The chemical problem at this site is how to hold a surface that is both charged and greasy. The target, a metal-dependent phosphohydrolase from Actinomycetes, presents helices where long, flexible arginines lie among small nonpolar patches, followed by a loop at the end of the chain. A binder has to make up for the water it strips from the charges while fitting the shapes between them.

Target sequence: MTIPTPIRTDLTQRWNEPHRKHHNQRHLDEVLAALETLRGAGLEFAERPVVLAAWFHDAIYDPAGSDNEGDSAELARSLLAEDPDRDEVARLVEMTRDHRPADDDANGIALADADFSVLGADPARYDEYAAGVRAEYRHVPDLIFRSTRRGILAEFLTRDHLYASAQAQRLWEEQARANLRREVRSLVRPAG

Starting antibody Fv: VH: QVQLQQWGAGLLKPSETLSLTCAVYGGSLDDYLWSWIRQPPGKGLEWIGEILGPIFTNYNPSLKSRVTISVDTSKNQFSLKLSSVTAADTAVYYCARAGSAYGTTYFGNWGQGTLVTVSS VL: DVVMTQSPLSLPVTPGEPASISCRSSQSLLDSRGNNELDWYLQKPGQSPQLLIYLASERASGVPDRFSGSGSGTDFTLKISRVEAEDVGVYYCMQTFDDPFTFGQGTKVEIK

Predicted complex (target, then binder):
């Protein structure tokens, strides 16, 4: 499956913007590799709209911004204006706002699980990811960042499953939960 | 100076629920990890689990099906419930405050301990 | 679970002399940031455990400088440069690298 050359050029420039420490080309490459892994494990999804959605899902990323996912979806609508997959790509990009695809949403499940694949990485890669997120939010005071981040990670841990597909659960669920718990512990106040 | 005081019933019959409370003095529960650790008589220490605020809990898998740790922020207390006890659950139970150092939990403050005996 | 093995399990000591306790883990405790996720605790007779060392080598507040920790990866040592009578009790190492947190079986230090 081939991304149209003008779109690939535009998106490649965006994914390589200097302020990006986690939400960069490496993240995109990892999401695309995760989709291949999930397909090889038997997960069914429509390849073209899901791969396009992966390319677009963080195409606009401003840590100080208010709606990166909505802005990325609008970019997809603009650049794919006459593409038959336009509306599905934009829908999938917006779904990444909360990573809660419907049970019958095969494409949403594939993208959400692939986007969360870094959570299930080995500890060294996870710690690089977490440091990248901190660096992207260096403008936020430490106490506020730690409190906000703890809340987000704790909410993920309250879910019965981080991943919607059985394939991603088998591959990544246990390691992802260990990684999230470790980061939560690192974000509490020092005891003296 | 944070101090932890704990209490609860010390003698249980098999199948009952162990229930212990730990009160925190000289500090707030907020933004710290709080743990329960137990020590069977004459034996070593076993980590039971931890809590951060009302929603983050993490339990030793060997006990997970029977353990609940919870907080009461209005009383500045946290608690342990262990259901369906047997003689194997006889131990001194400790509450503790955890410090944070890059994902490391170290227990700098401990309660005085509560011996819980489960009759055979 | 990560298995923590201490040696010796019993350590009779003479006051004023050095003592050394070994702790070995079944896997490396060295994290991606270069920190060893290992603590040492002392439980004096009739008391709750107290923290001595965290991150393998960092002395806790109020702990005398005769206590020192060293080691990396899978092998760790607690040293007492000059044992005092108040140092008797059971010493435990604990790892926090992986869930669940696990303790060594303990080293009982007692006066000869």
């Amino acid at each position: 499956m081939t991304i149209p050359t003008p779109i690939r050029t535009d998106l490649t420039q965006r994914w390589n913007e200097p302020h990006r420490k986690h939400h960069n080309q490496r993240h995109l490459d990892e999401v695309l590799a995760a989709l291949e892994t999930l397909r090889g494990a038997g997960l069914e999804f429509a390849e073209r709209p899901v791969v396009l959605a992966a390319w677009f899902h963080d195409a606009i990323y401003d840590p100080a911004g208010s709606d990166n996912e909505g802005d990325s979806a609008e970019l997809a609508r603009s650049l794919l204006a006459e593409d038959p997959d336009r509306d599905e790509v934009a829908r999938l990009v917006e779904m990444t706002r909360d990573h809660r695809p419907a049970d019958d949403d095969a494409n949403g499940i594939a993208l959400a699980d692939a986007d969360f694949s870094v959570l299930g990485a080995d500890p060294a890669r996870y710690d690089e990811y977490a440091a990248g997120v901190r660096a992207e939010y260096r403008h936020v005071p430490d106490l506020i960042f730690r409190s906000t981040r703890r809340g987000i990670l704790a909410e993920f841990l309250t879910r019965d499953h981080l991943y919607a597909s059985a394939q991603a659960q088998r591959l990544w669920e246990e390691q992802a939960r260990a990684n999230l718990r470790r980061e939560v512990r690192s974000l509490v106040r020092p005891a003296g | 100076q944070v101090q932890l005081q704990q209490w609860g019933a010390g003698l249980l019959k098999p199948s009952e629920t162990l229930s212990l409370t730990c009160a925190v003095y000289g500090g707030s529960l907020d933004d710290y990890l709080w743990s329960w650790i137990r020590q069977p008589p004459g034996k070593g220490l076993e980590w039971i689990g931890e809590i951060l605020g009302p929603i983050f809990t993490n339990y030793n898998p060997s006990l997970k099906s029977r353990v609940t740790i919870s907080v009461d922020t209005s009383k500045n207390q946290f608690s342990l419930k262990l259901s369906s006890v047997t003689a194997a659950d006889t131990a001194v139970y400790y509450c503790a405050r955890a410090g944070s150092a890059y994902g490391t939990t170290y227990f700098g403050n401990w309660g005085q301990g509560t011996l819980v005996t489960v009759s055979s | 679970d990560v298995v923590m093995t201490q040696s010796p399990l019993s350590l009779p000591v003479t006051p004023g002399e050095p003592a050394s306790i070994s702790c070995r883990s079944s896997q490396s405790l060295l994290d991606s940031r270069g920190n060893n996720e290992l603590d040492w605790y002392l439980q004096k007779p009739g008391q709750s455990p107290q923290l001595l060392i965290y991150l393998a080598s960092e002395r806790a507040s109020g702990v005398p400088d005769r206590f020192s920790g060293s080691g990396s990866g899978t092998d760790f040592t607690l040293k007492i440069s000059r044992v005092e009578a108040e140092d008797v009790g059971v010493y435990y190492c604990m790892q926090t690298f992986d869930d669940p947190f696990t303790f060594g079986q303990g080293t009982k230090v007692e006066i000869k």

All structures and effects here are computational: a prediction, not an assay, decides each outcome. H: marks the binder's heavy chain and L: its light chain, while residues without a prefix are the target's. Numbering runs sequentially along each chain and follows no antibody scheme. Each candidate is built on the baseline, the best design so far, and compared with it.

Q: Do H:Ile55 to Arg, H:Ser100 to Glu and L:Asp99 to Glu together tend to improve or spoil predicted binding?

A: They tend to improve it, and all three enter the baseline. In CDR-H3, H:Ser100 only grazes the target, whereas Glu packs against Ser186 and Val188. In CDR-L3, L:Glu99 keeps the salt bridges that Asp makes with Arg181 and Arg185 and adds packing on both. In CDR-H2, H:Arg55 trades the isoleucine's contacts with Ala154 and Thr158 for Glu155. H:Arg97 loses its packing on Ala191. Longer acids plausibly suit this arginine-rich surface, but no change can be credited alone.

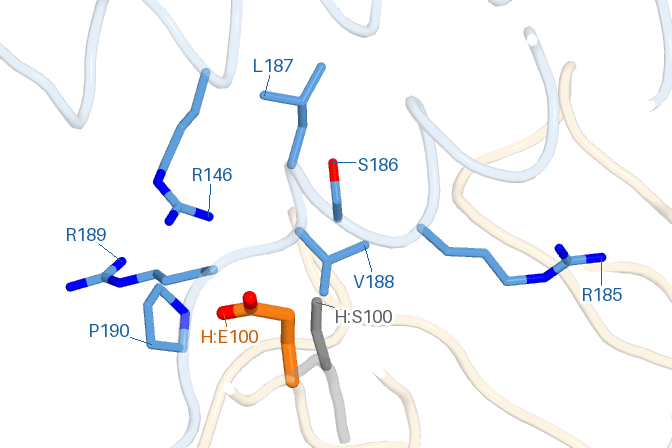
H:Ser100 to Glu beside target Arg146 and the stretch from Arg185 to Pro190, with the old side chain gray, the new one orange and target residues blue. Dashes in these pictures mark polar contacts in a single prediction; the text follows the consensus of the predictions, so the two can differ.

Q: Is a candidate with H:Tyr32 to Trp, H:Arg97 to Tyr and L:Glu99 to Arg predicted to bind worse than the baseline?

A: Yes, far worse, and it is set aside. No reliable pose emerges, so only the old contacts offer clues. H:Tyr32, in CDR-H1, rests on Arg189, and H:Arg97, in CDR-H3, just brushes Ala191. L:Glu99 pairs with Arg181 and Arg185, where a third arginine would likely be repelled, though the new aromatic rings may also contribute.

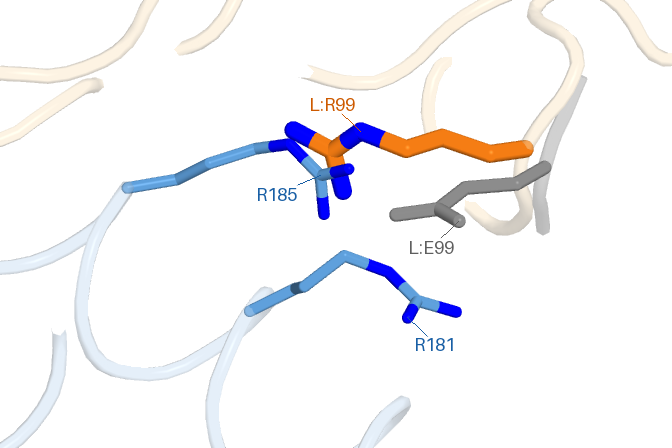
L:Glu99 to Arg, overlaid on the earlier pose, with target Arg181 and Arg185.

Q: What is the predicted impact on binding strength of H:Arg97 to Ser, H:Thr105 to Ser and L:Ser32 to Asn?

A: It decreases sharply, and the baseline stays. The model cannot place this candidate with confidence. In the baseline, L:Ser32 of CDR-L1 packs on Ala124 and hydrogen-bonds to Asp127, a geometry that Asn may not reproduce. The two CDR-H3 residues make only glancing contact, H:Arg97 with Ala191 and H:Thr105 with Arg185, so these contacts hardly explain so large a loss.

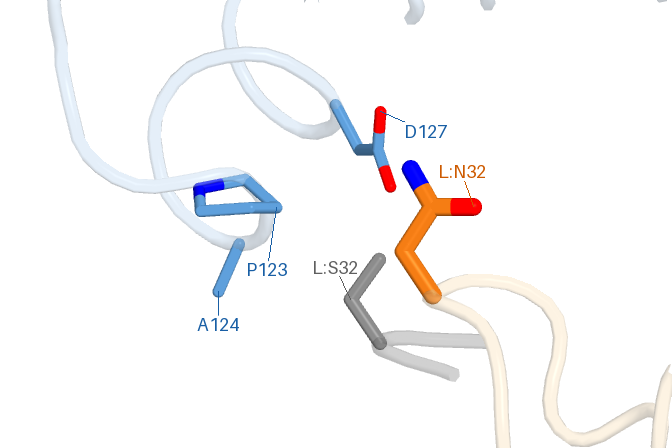
L:Ser32 to Asn, overlaid on the earlier pose, with target Pro123, Ala124 and Asp127.

Q: Is predicted binding preserved with H:Asp31 to Gly, H:Gly53 to Asp and L:Ser32 to Thr?

A: It is preserved and improved, and all three changes carry forward. L:Thr32 keeps the hydrogen bond to Asp127 and extends its packing from Ala124 to Pro123 and Asp127, as might be expected from adding a methyl beside the hydroxyl. In CDR-H1, H:Gly31 gives up the aspartate's packing and its salt bridge with Arg150, but retains the backbone hydrogen bond to Arg189. H:53, in CDR-H2, has no steady contact before or after.

Elsewhere, H:Asp30 gains a backbone hydrogen bond with Arg189, H:Arg55 reaches Thr158, and H:Leu52 leaves Val188. The credit cannot be divided, but the Arg150 salt bridge appears dispensable.

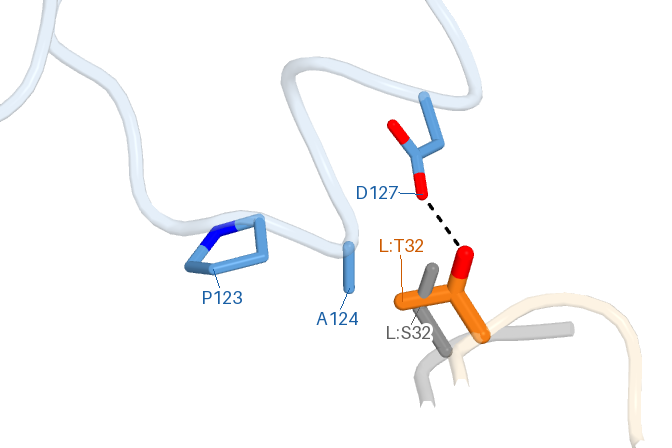
L:Ser32 to Thr with target Pro123, Ala124 and Asp127.

Q: What would you expect from H:Glu100 to Thr, L:Thr32 to Val and L:Phe101 to Glu?

A: Expect much weaker binding, so none is kept. H:Glu100, which by now forms a salt bridge with Arg146, loses that link and its Ser186 contact as Thr, keeping only Val188. L:Val32 still touches Asp127 but has no hydroxyl to bond with it, and leaves Pro123 and Ala124. In CDR-L3, L:Phe101 lies against Arg185, which Glu scarcely reaches despite its opposite charge.

H:Asn58 and L:Glu99 also stop packing on Arg181. New contacts from H:Leu52 to Arg150 and H:Tyr106 to Ala191 apparently cannot compensate.

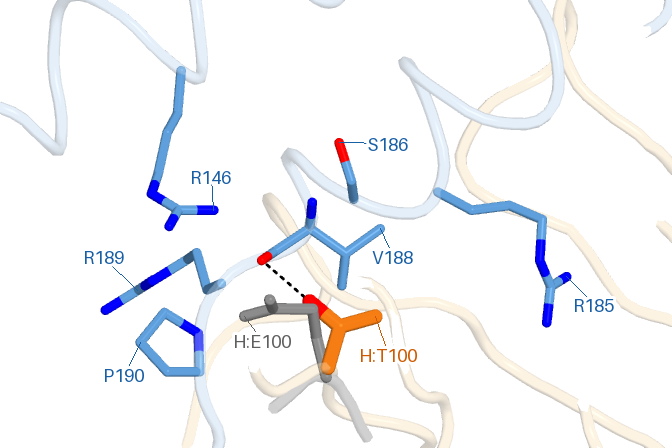
H:Glu100 to Thr with target Arg146, Arg185, Ser186 and Val188 through Pro190.

Q: Evaluate H:Arg55 to Ser: is the predicted binder better, worse or equivalent?

A: Worse, so Arg stays. Arginine packs on Ala154 and Thr158 in the baseline, while serine hardly reaches either. The H:Asp30 bond to Arg189 and the packing of L:Thr32 on Asp127 also disappear. With no salt bridge at stake, this single change suggests that the arginine's value lies in its reach across the helix.

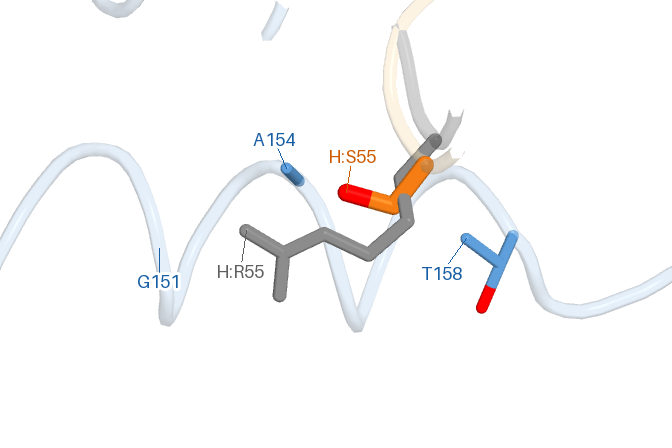
H:Arg55 to Ser with target Gly151, Ala154 and Thr158.

Q: Does combining H:Gly31 to Leu, H:Phe56 to Leu and L:Thr32 to Glu tend to improve or spoil predicted binding?

A: It spoils it badly, and the baseline is unchanged. H:Leu31 keeps the backbone bond and adds packing on Arg146, Arg150 and Arg189. In CDR-H2, H:Phe56 covers Leu157, Arg181 and Val184, while Leu trades Arg181 for Ala154. L:Glu32 loses Ala124 and Asp127 and only skims Pro123, perhaps because the two acids repel.

H:Asp30 and H:Asp53 gain salt bridges with Arg150, and H:Tyr32 gains Ala191. However, H:Asp30 releases Arg189, H:Leu33 leaves Arg185 and H:Asn58 leaves Arg181. New salt bridges evidently do not guarantee a better design.

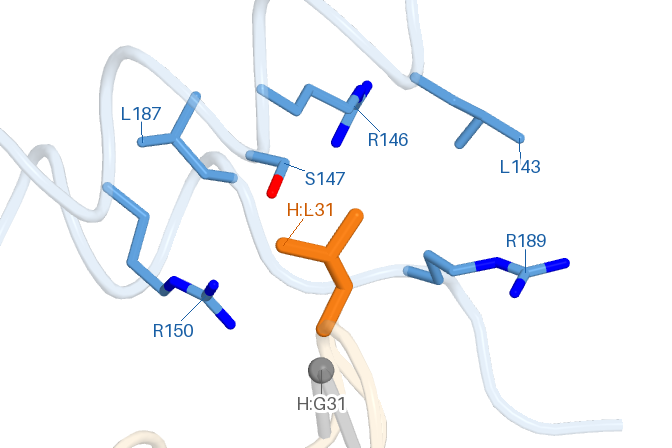
H:Gly31 to Leu with target Leu143, Arg146, Ser147, Arg150, Leu187 and Arg189.

Q: Is the candidate carrying H:Leu33 to Ser, H:Glu50 to Gly and H:Phe56 to Met predicted to be a worse binder?

A: Yes, by a wide margin, and it is dropped. Its pose is uncertain. In the baseline, H:Leu33 of CDR-H1 packs on Arg185 and Val188, and H:Glu50 of CDR-H2 forms a salt bridge with Arg185. That arginine probably loses both nonpolar cover and a countercharge, while flexible Met replaces the flat ring over Leu157, Arg181 and Val184.

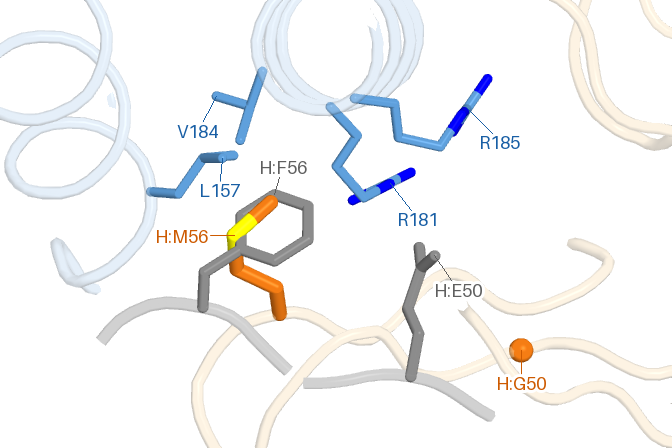
H:Phe56 to Met and H:Glu50 to Gly with target Leu157, Arg181, Val184 and Arg185.

Q: How do H:Leu33 to Ile, H:Asn58 to Arg and L:Thr32 to Leu affect predicted binding strength?

A: It falls steeply, and the baseline holds. There is no trustworthy pose to inspect. H:Asn58, in CDR-H2, packs on Arg181, so Arg here could bring like charges together. L:Leu32 lacks a hydroxyl for Asp127, and H:Ile33 branches closer to the backbone than Leu, which may alter its fit against Arg185 and Val188. Any of these could be responsible.

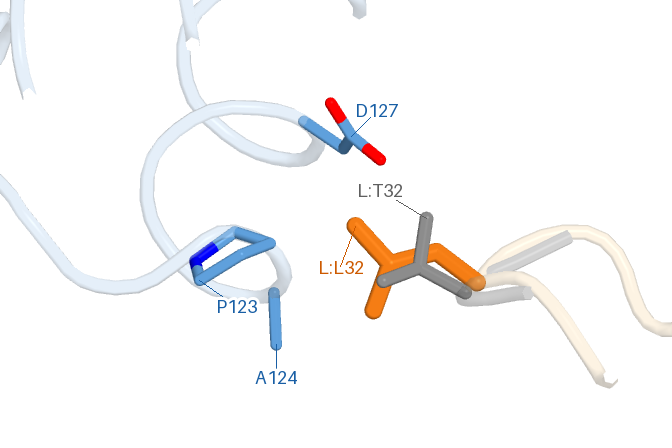
L:Thr32 to Leu, overlaid on the earlier pose, with target Pro123, Ala124 and Asp127.

Q: Is predicted binding preserved with H:Thr105 to Ile?

A: It is preserved and improved, making this the new baseline. Thr makes only slight contact with Arg185, whereas Ile packs against it. An arginine has a hydrocarbon stem as well as a charged tip, so a larger nonpolar neighbour can suit it. H:Glu100 also gains backbone-to-backbone hydrogen bonds with Arg189 and Ala191, and H:Tyr106 packs on Ala191. The change seems to help CDR-H3 settle against the terminal loop.

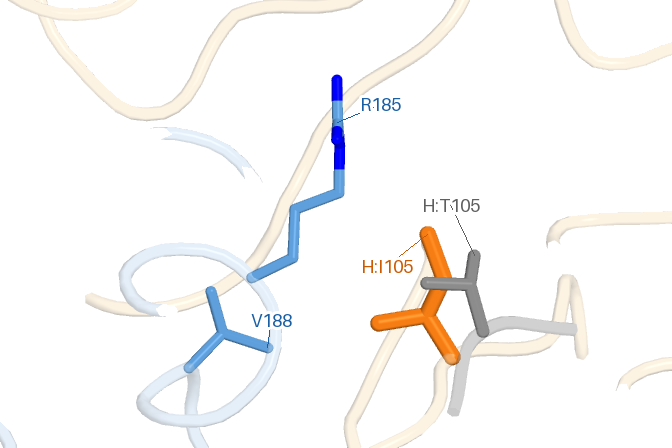
H:Thr105 to Ile with target Arg185 and Val188.

Q: What would you expect from H:Gly31 to Asn, H:Gly99 to Trp and L:Phe101 to Leu?

A: Expect far weaker binding, and the changes go no further. The prediction settles on no dependable arrangement. H:Gly99, in CDR-H3, lightly borders Val188 through Ala191, where there may be no room for Trp. L:Leu101 removes the ring that lies on Arg185. H:Gly31 bonds to Arg189 through its backbone, which Asn could also do in principle, so its share is unclear.

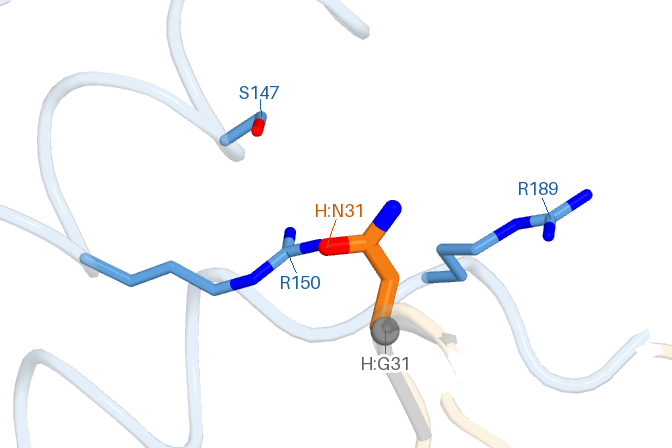
H:Gly31 to Asn, overlaid on the earlier pose, with target Ser147, Arg150 and Arg189.

Q: Evaluate H:Leu33 to Pro: is the predicted binder better, worse or equivalent?

A: Much worse, so Leu remains. Proline keeps the Val188 contact but loses Arg185. Although H:Leu52 now packs on Arg181 and Arg185, H:Arg55 leaves Ala154, and backbone hydrogen bonds vanish between H:Asp30 and Arg189 and between H:Arg97 and Ala191. Proline has less reach and constrains the backbone, so it may both uncover Arg185 and distort CDR-H1.

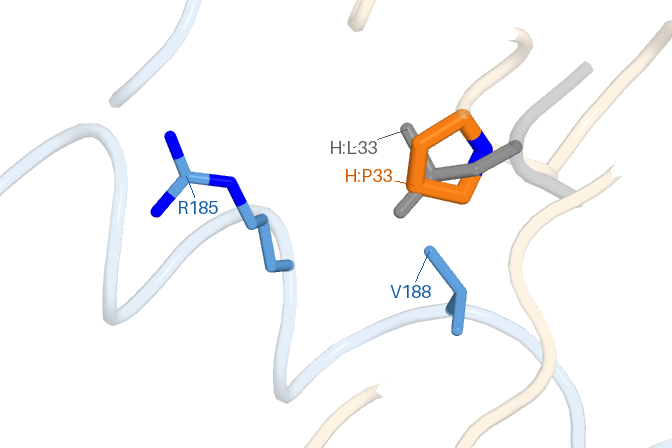
H:Leu33 to Pro with target Arg185 and Val188.

Q: Do H:Asp30 to Gln, H:Phe56 to Ser and H:Asn58 to Gln tend to improve or spoil predicted binding?

A: They spoil it severely and are not adopted. Both glutamines keep the existing contacts, H:Gln30 (CDR-H1) with Arg189 and H:Gln58 with Arg181. H:Ser56, however, abandons Leu157 and Arg181 and only grazes Val184. H:Arg55 also loses Ala154, while H:Leu52 regains Val188. Uncovering the nonpolar patch beneath the phenylalanine is the likeliest cause, though it is not tested alone.

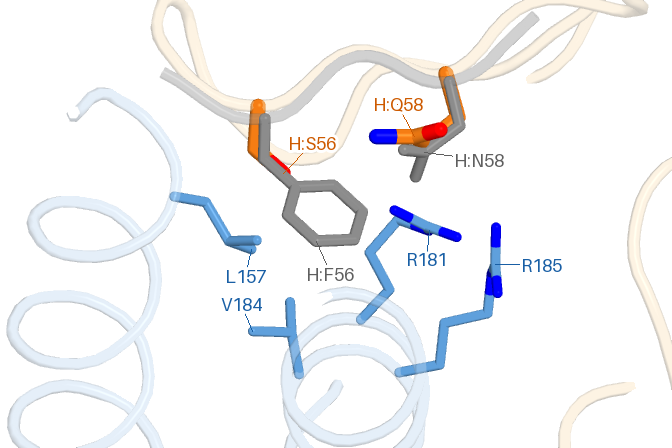
H:Phe56 to Ser and H:Asn58 to Gln with target Leu157, Arg181, Val184 and Arg185.

Q: Is the candidate with L:Glu99 to Asp predicted to bind worse than the baseline?

A: No, it is about equivalent, and the baseline keeps Glu. The shorter acid loses packing on Arg181 and Arg185 but preserves both salt bridges, and H:Phe56 gains contact with Arg185. Charge appears to matter more than length here, which hints that the first candidate's gain comes mainly from its heavy-chain changes.

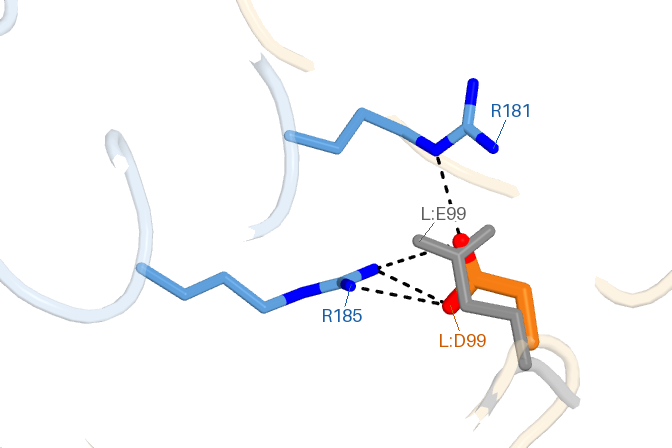
L:Glu99 to Asp with target Arg181 and Arg185.

The best design overall has a confidently modelled interface and is predicted to bind far better than the start. It carries H:Asp31 to Gly, H:Gly53 to Asp, H:Ile55 to Arg, H:Ser100 to Glu, H:Thr105 to Ile, L:Ser32 to Thr and L:Asp99 to Glu.

Final sequence: VH: QVQLQQWGAGLLKPSETLSLTCAVYGGSLDGYLWSWIRQPPGKGLEWIGEILDPRFTNYNPSLKSRVTISVDTSKNQFSLKLSSVTAADTAVYYCARAGEAYGTIYFGNWGQGTLVTVSS VL: DVVMTQSPLSLPVTPGEPASISCRSSQSLLDTRGNNELDWYLQKPGQSPQLLIYLASERASGVPDRFSGSGSGTDFTLKISRVEAEDVGVYYCMQTFDEPFTFGQGTKVEIK

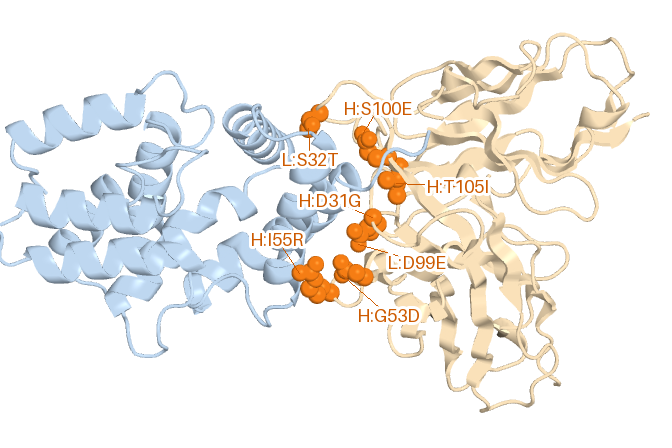
The whole final complex, with the target pale blue, the binder pale orange and side chains that differ from the start shown as orange spheres.

The predictions favor a binder that surrounds Arg185 with both charge and nonpolar surface: acids at H:50 and L:99, with H:Leu33, H:Ile105 and L:Phe101 packed against it. Either Asp or Glu serves at L:99, which also pairs with Arg181. Single changes support Leu over Pro at H:33, Ile over Thr at H:105, and long Arg over Ser at H:55, beside Ala154 and Thr158.

Less directly, they favor an aromatic ring at H:56 over Leu157, Arg181 and Val184, a small hydroxyl-bearing residue at L:32 for Asp127, and Glu at H:100 to reach Arg146. Backbone hydrogen bonds from CDR-H1 and CDR-H3 hold the terminal loop at Arg189 and Ala191. On the evidence of combined changes, the things to avoid are positive charge facing Arg181 and Arg185, an acid facing Asp127, bulk at H:99, and giving up central contacts for salt bridges with Arg150.